Client: A helix-borne tryptophan is the landmark of this site, on an SMI1/KNR4 family protein from Flavobacteriaceae.

The target sequence is: MGNLPATEKEIAETEIRLGIKLPADYKEFLKIANGYPTYNDAVEPSFEKINQIEYLKNFDPDMIKIWSQKQTEDIGKELNKSIIVAGKQEEQWFLLIPPTDKNDKWKYWKFASWIPGEIEYKNLTEYFLDTINGIE

The starting minibinder, 75 residues long, is: MSRRRLRRQFAAYFDLFARALIRYRRNPGPETREDVEEMMELFERFDRENADFEDPFVNRLRRRFRRERDAFLRQ

Predicted complex (target, then binder):
């Protein structure tokens, strides 16, 4: 229920709402499945419907405050820019982090508050391949 | 929601402490030691504010925290 593809209109409306263009591989994923419940919430978060994604700073500003200590300010800065696209109701999040400079790429983070808190992937394909291999 | 948020917050404070310990062990010195002490105090304060919260995961973090804190203080 919620596996219908996202339409181009729904994606465009969300990009307007967020003020940013989303990465192409994530938009391709949405056109296959808009909302994707996890088969195993111990392993991976459920992906949100396109109309439910939001900036993390609006969803959980306290987590950003916690991570914004001087010793972890790089992580706090990334979280402050991030968009939560999976796990809003679960223990693990998946975050898309927009580039700061034109030479940088989008970052793809699995984020949980255990050690290590962040796992960075190059793209969605790398993330899904890692979940097939099973171990976090 | 508030239970899940508390678990996440305990885990985040523990992770901050653990990262400070790793940096100290890699580069011992007054600044890195002070960072451990600051993160240790943050975890302890949050734990005191939420002392009545009982959760198996959080209780494991509490035990791990005490173990690592005691080891650090012996140095």
């Amino acid at each position: 229920m919620g596996n219908l593809p996202a339409t181009e209109k729904e994606i465009a409306e969300t990009e307007i709402r967020l003020g940013i263009k989303l990465p192409a591989d994530y938009k391709e994923f949405l056109k296959i499945a808009n909302g994707y419940p996890t088969y195993n919430d111990a392993v991976e978060p459920s992906f949100e419907k396109i109309n439910q994604i939001e900036y993390l700073k609006n969803f959980d500003p306290d987590m950003i405050k916690i991570w914004s200590q001087k010793q972890t300010e790089d992580i706090g800065k990334e979280l402050n820019k991030s968009i939560i696209v999976a796990g809003k109701q679960e223990e693990q999040w998946f975050l898309l982090i927009p580039p700061t400079d034109k030479n940088d790429k989008w970052k793809y983070w699995k984020f949980a508050s255990w050690i290590p808190g962040e796992i960075e992937y190059k793209n969605l394909t790398e993330y899904f391949l890692d979940t097939i291999n099973g171990i976090e | 929601m508030s239970r899940r948020r508390l678990r996440r917050q305990f885990a985040a404070y523990f992770d901050l402490f653990a990262r400070a310990l790793i940096r100290y062990r890699r580069n011992p010195g007054p600044e890195t030691r002070e960072d451990v002490e600051e993160m240790m105090e943050l975890f302890e304060r949050f734990d005191r504010e939420n002392a009545d919260f009982e959760d198996p995961f959080v209780n494991r973090l509490r035990r791990r925290f005490r173990r690592e804190r005691d080891a650090f203080l012996r140095q």

How do the two meet?

Consultant: Every structure and effect on binding here comes from computational prediction, and none is measured. The binder's first helix lies across that tryptophan, W67, and the target's nearby M63 and I66, while its arginines reach target D60, E91 and E118. The second helix meets the target loop carrying Q69 and Q71.

Client: How would you characterise the effect of the binder substitution A20D?

Consultant: Very unfavourable: predicted binding suffers badly. A20, in the first helix, has no steady target contact, yet with aspartate there the binder cannot be placed with confidence. Lost contacts do not explain this, though a charge may be hard to accommodate here.

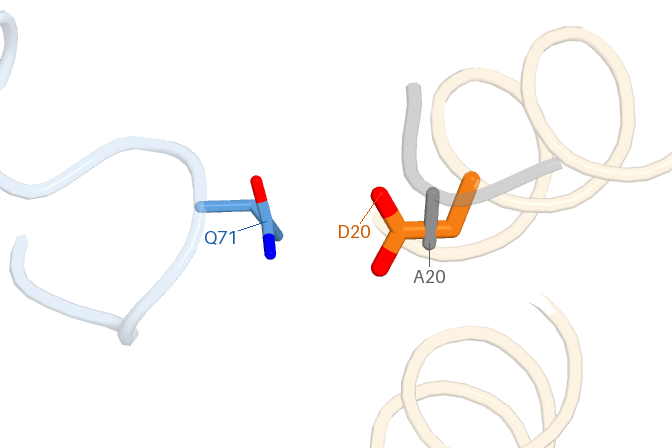
A20D is shown near target Q71, with the old side chain gray, the new one orange and target residues blue. Each close-up shows one of several predicted models, with close polar atoms joined by dashes; only those that persist from model to model count as bonds in the text.

Client: What is the binding outcome of R5A?

Consultant: Impaired binding is predicted. Binder R5 forms a salt bridge with target D60 and a hydrogen bond to the backbone of target F59. Alanine keeps no stable contact, probably because it is too short to reach.

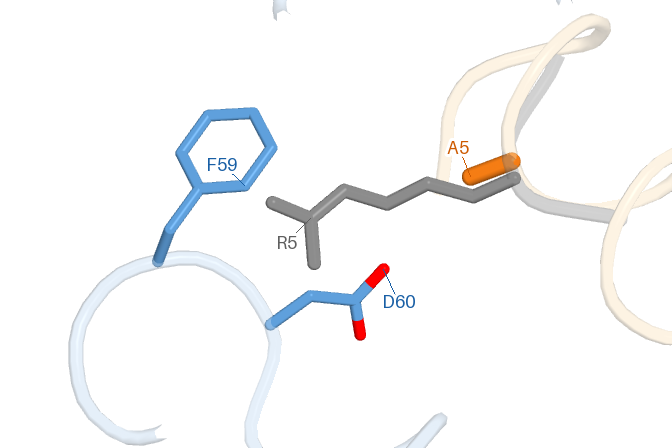
R5A is shown with target F59 and D60.

Client: Is the R4K variant expected to keep, gain or lose binding?

Consultant: It is likely to keep it. Lysine preserves the hydrogen bond to the target's Q89 backbone and the contact with E90 and E91, while its salt bridge moves from target E91 to D41. Binder R8 loses contact with target M63. One long cation seems to stand in for another, and the starting design remains the parent, the best so far.

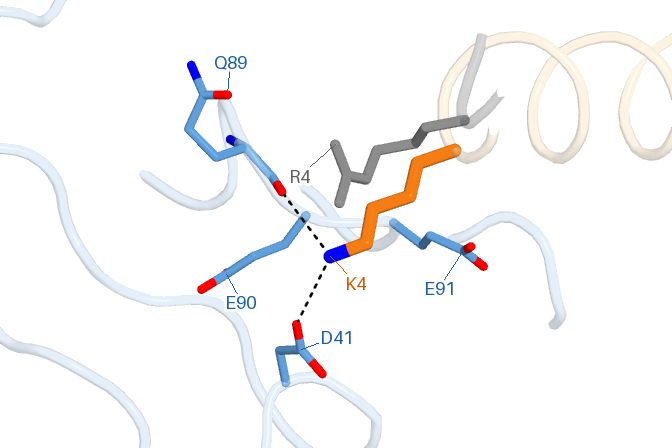
R4K is shown with target D41, Q89, E90 and E91.

Client: Can D15G be regarded as beneficial?

Consultant: Yes, it is predicted to be highly beneficial, and this becomes the parent. The aspartate, in the first helix, rests against target W67 and hydrogen bonds to the G117 backbone, whereas glycine only grazes target W67, S113 and P116. Binder R19 gains contact with target I75 and a hydrogen bond to the P116 backbone. Binder R4 trades its contacts with target E90 and E91 for another hydrogen bond to Q89. Glycine usually destabilises a helix, but removing the side chain may let this one settle more closely against the target.

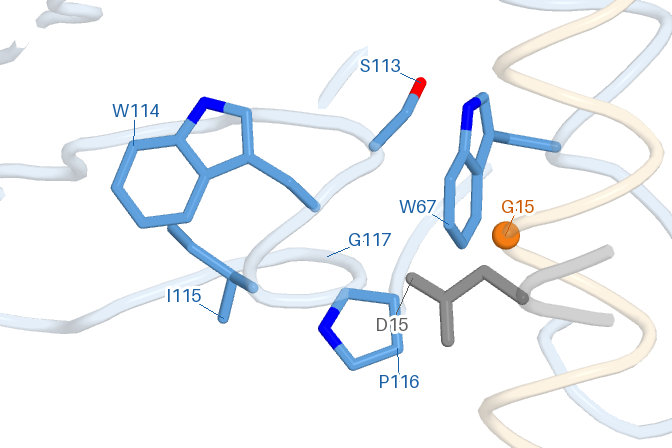
D15G is shown with target W67 and the stretch from S113 to G117.

Client: Is F57R expected to increase affinity?

Consultant: Yes, an increase is expected, and the parent is now D15G/F57R. The phenylalanine, in the third helix, has no consistent target contact, while arginine brushes target E91. Binder A12 also loses contact with target W67. A positive charge near an acidic loop may help, but so faint a contact explains little.

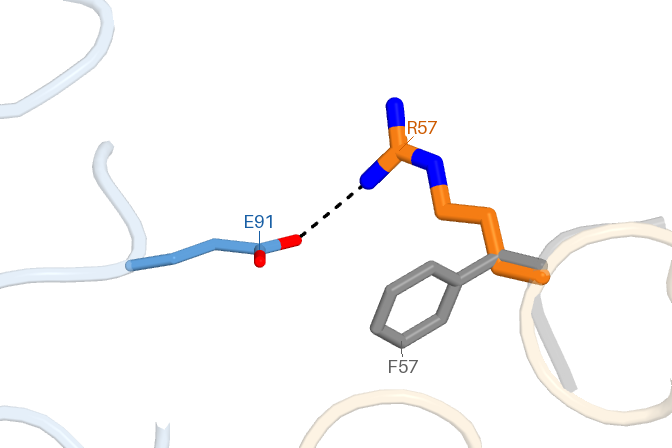
F57R is shown with target E91.

Client: True or false: R4A strengthens binding.

Consultant: False; predicted binding is essentially unchanged. In this parent, R4 lies against target Q89 and hydrogen bonds to its side chain and backbone. Alanine gives all that up, which suggests that these bonds near the start of the helix contribute little.

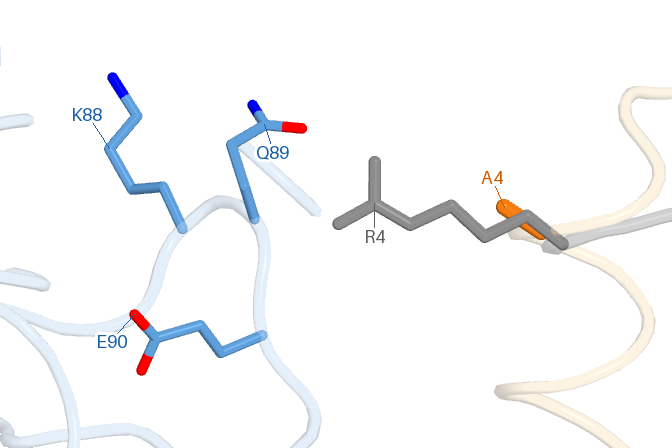
R4A is shown with target K88, Q89 and E90.

Client: What effect does R5F have?

Consultant: A neutral one: modelled binding is unaltered. Binder R5 now forms salt bridges with target D60 and D62, while phenylalanine simply rests against D62. Binder R4 also drops a hydrogen bond to target Q89. Since alanine fares worse at position 5, reach may matter more than charge, although that trial has a different parent.

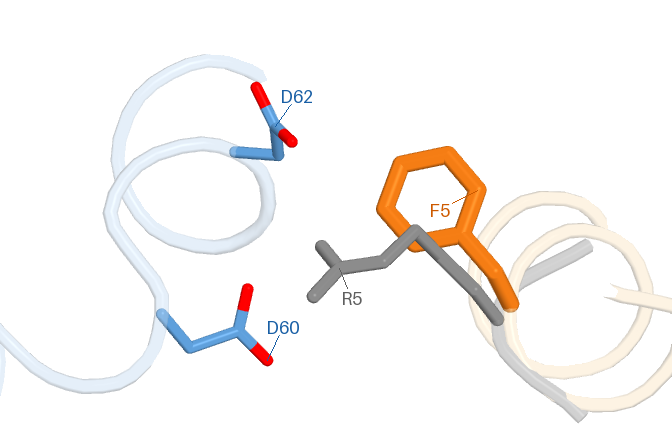
R5F is shown with target D60 and D62.

Client: How would you describe the outcome of R4Q?

Consultant: Unchanged binding is predicted. Glutamine keeps the hydrogen bond to the target's Q89 backbone and sheds arginine's other contacts with that residue. This fits the tolerance of lysine and alanine here.

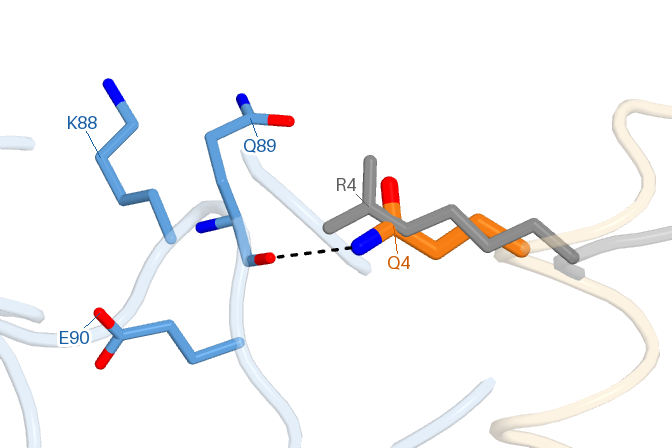
R4Q is shown with target K88, Q89 and E90.

Client: Should I expect E38A to keep, gain or lose binding?

Consultant: Expect it to keep binding. E38, in the binder's second helix, hydrogen bonds to target Q71. Alanine hardly reaches Q71, though binder M39 picks up contact with it. The bond may be worth little because water can satisfy both partners.

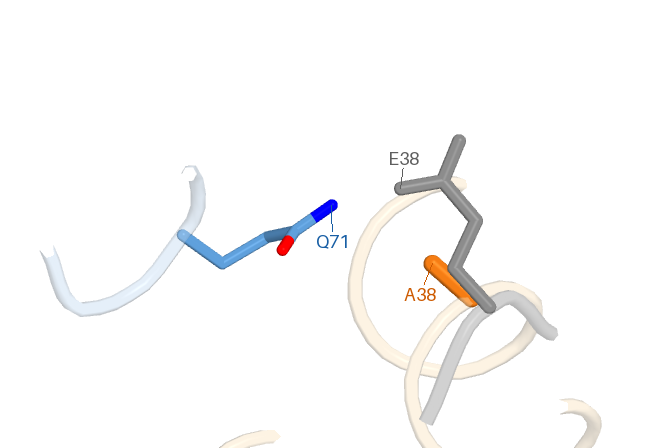
E38A is shown with target Q71.

Client: Does L42Q benefit engagement of the target?

Consultant: No, it is predicted to be detrimental. The second-helix leucine sits against target Q69, and glutamine replaces that packing with a hydrogen bond. New contacts from binder R8, A11 and A12 to target W93, S113 and W67, respectively, do not compensate. Nonpolar packing seems preferable here, perhaps because an amide must shed water to fit.

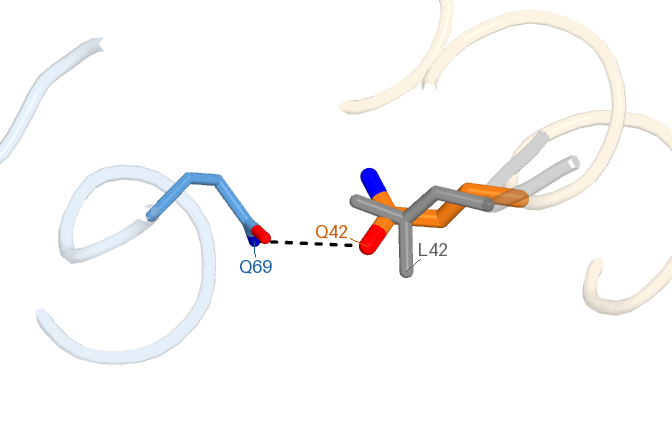
L42Q is shown with target Q69.

Client: Should D35P raise affinity?

Consultant: No; no change is expected. Aspartate and proline both lie against target Q71, so the charge appears dispensable. Proline often disrupts helices, but this spot in the second helix seems to accept it.

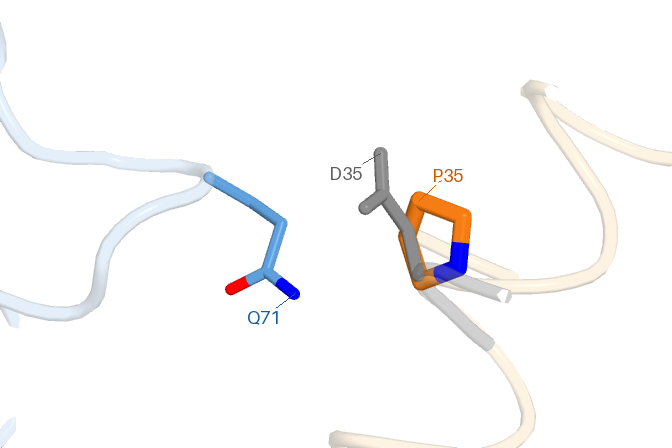
D35P is shown with target Q71.

Client: True or false: E38L makes binding stronger.

Consultant: False; computed binding stays about the same. Leucine loses the glutamate's hydrogen bond to target Q71 and only skims that residue. As with alanine, the loss seems harmless, and extra nonpolar bulk brings no evident reward.

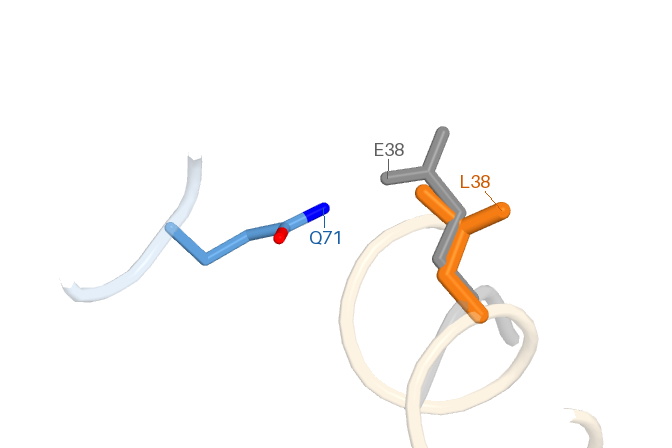
E38L is shown with target Q71.

Client: How does L16P affect binding?

Consultant: Very unfavourably: predicted binding falls sharply. Binder L16 nestles among target I66, W67, Q69 and T72, while proline reaches only I66 and W67. Binder Q9 shifts from target I66 to D62, and the binder's A11 backbone gains a hydrogen bond to target S113. Both lost packing and distortion of the first helix may contribute, since proline cannot donate a backbone hydrogen bond.

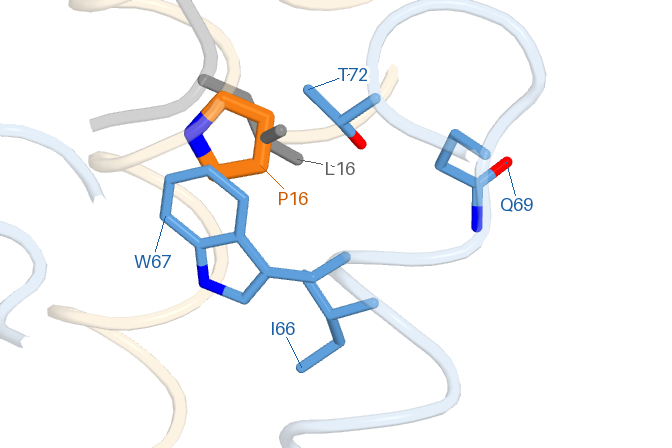
L16P is shown with target I66, W67, Q69 and T72.

Client: What is the outcome of G15W?

Consultant: Severely impaired binding is predicted. Where glycine makes only glancing contact, tryptophan presses against target W67, W114, I115 and P116 and hydrogen bonds to the S113 backbone. Binder R8 gains target W93, but binder A12, R19 and I22 lose their packing with target I66, I75 and P116, respectively. The ring probably props the helix away from its seat, gaining contacts at its neighbours' expense.

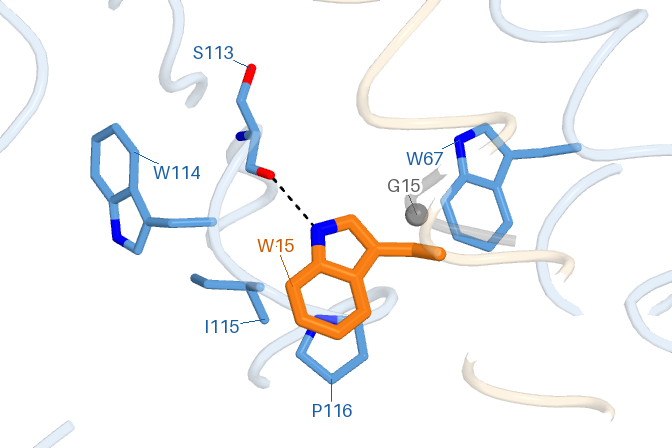
G15W is shown with target W67, S113, W114, I115 and P116.

Client: Is R19V likely to keep, gain or lose binding?

Consultant: It is likely to lose a great deal. Binder R19 forms a salt bridge with target E118 and a hydrogen bond to the P116 backbone. Valine retains the packing with target I75 and P116 and adds W67, but makes neither polar link. Fresh contacts from binder A11, A18 and R23 do not rescue it, so arginine's long reach and charged tip appear important.

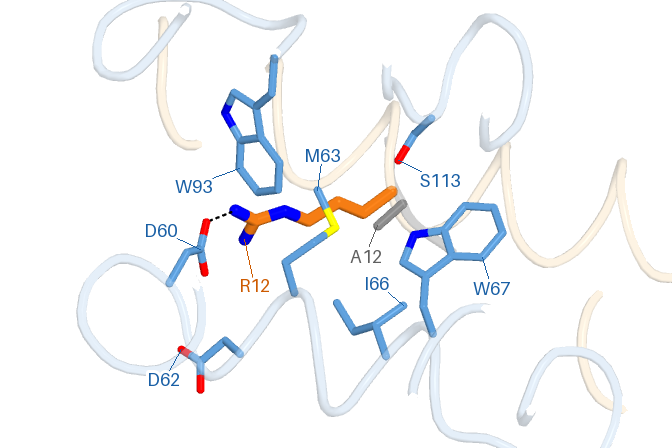
A12R, a separate substitution, is shown with target D60, D62, M63, I66, W67, W93 and S113.



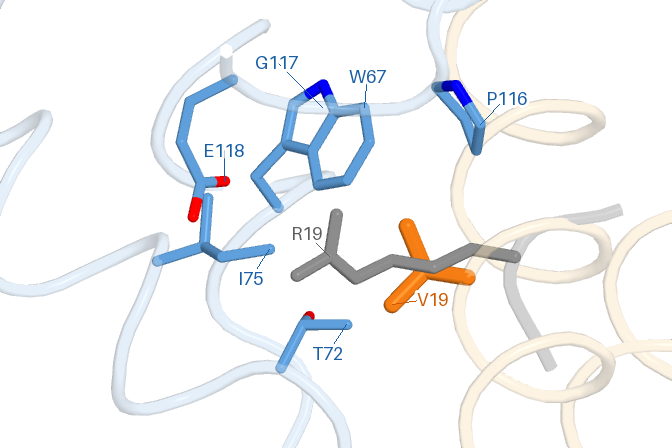
R19V is shown with target W67, I75, P116 and E118.

Client: Taken as separate trials on the same parent, can A12R or A12M be considered beneficial?

Consultant: No, each is predicted to be strongly detrimental. Binder A12 tucks its methyl group against target M63 and I66. With arginine, no reliable placement of the binder emerges, plausibly because a long, charged side chain cannot fit that nonpolar spot. Methionine reaches target M63, W67, F111 and S113, but leaves I66, and the binder shifts on the target. Since methionine is itself nonpolar, size looks like the shared problem.

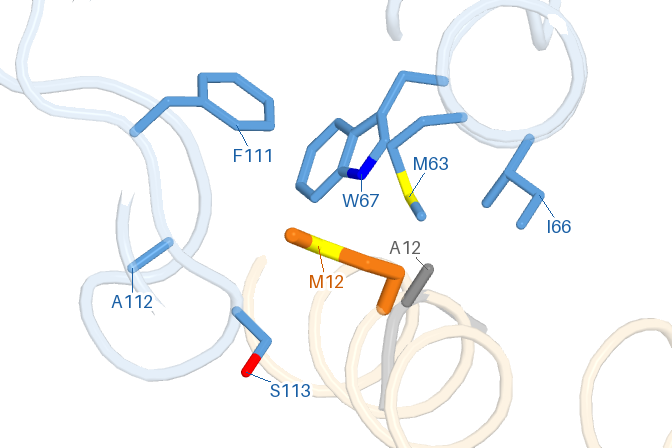
A12M is shown with target M63, I66, W67, F111 and S113.

Client: True or false: R57G strengthens binding.

Consultant: False; predicted binding is essentially unchanged. Glycine loses the faint contact with target E91, while binder R8 gains a salt bridge to it and binder R4 loses a hydrogen bond to target Q89. The benefit of F57R may therefore owe more to removing phenylalanine than to adding arginine, although R8 could be compensating.

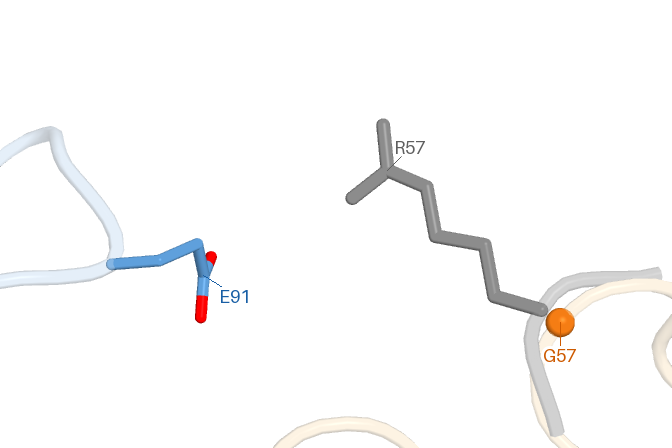
R57G is shown with target E91.

Client: Which design comes out best overall?

Consultant: D15G/F57R, which is predicted to bind far better than the start and has a confidently modelled interface.

Its sequence is: MSRRRLRRQFAAYFGLFARALIRYRRNPGPETREDVEEMMELFERFDRENADFEDPRVNRLRRRFRRERDAFLRQ

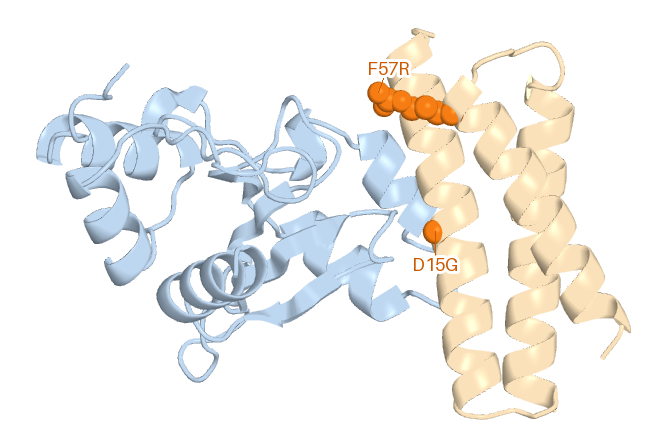
The whole final complex is shown with the target pale blue, the binder pale orange and the D15G/F57R changes as orange spheres.

Client: What does this target want from a binder?

Consultant: The predictions favour a helix seated closely over target M63, I66, W67 and the P116 loop. On the binder, that means a small residue such as alanine at 12, glycine at 15, leucine at 16 and arginine at 19 to reach target E118 and the P116 backbone. Support comes from leucine at 42 against target Q69 and probably from a large side chain at 5. At 57, arginine is preferred to phenylalanine, and glycine does about as well as arginine. Binder positions 4, 35 and 38 tolerate the replacements tried.

The predictions argue against bulk at 12 or 15, proline at 16, valine at 19, aspartate at 20, alanine at 5 and glutamine at 42. They favour preserving the close fit of the first helix over adding contacts that disturb it.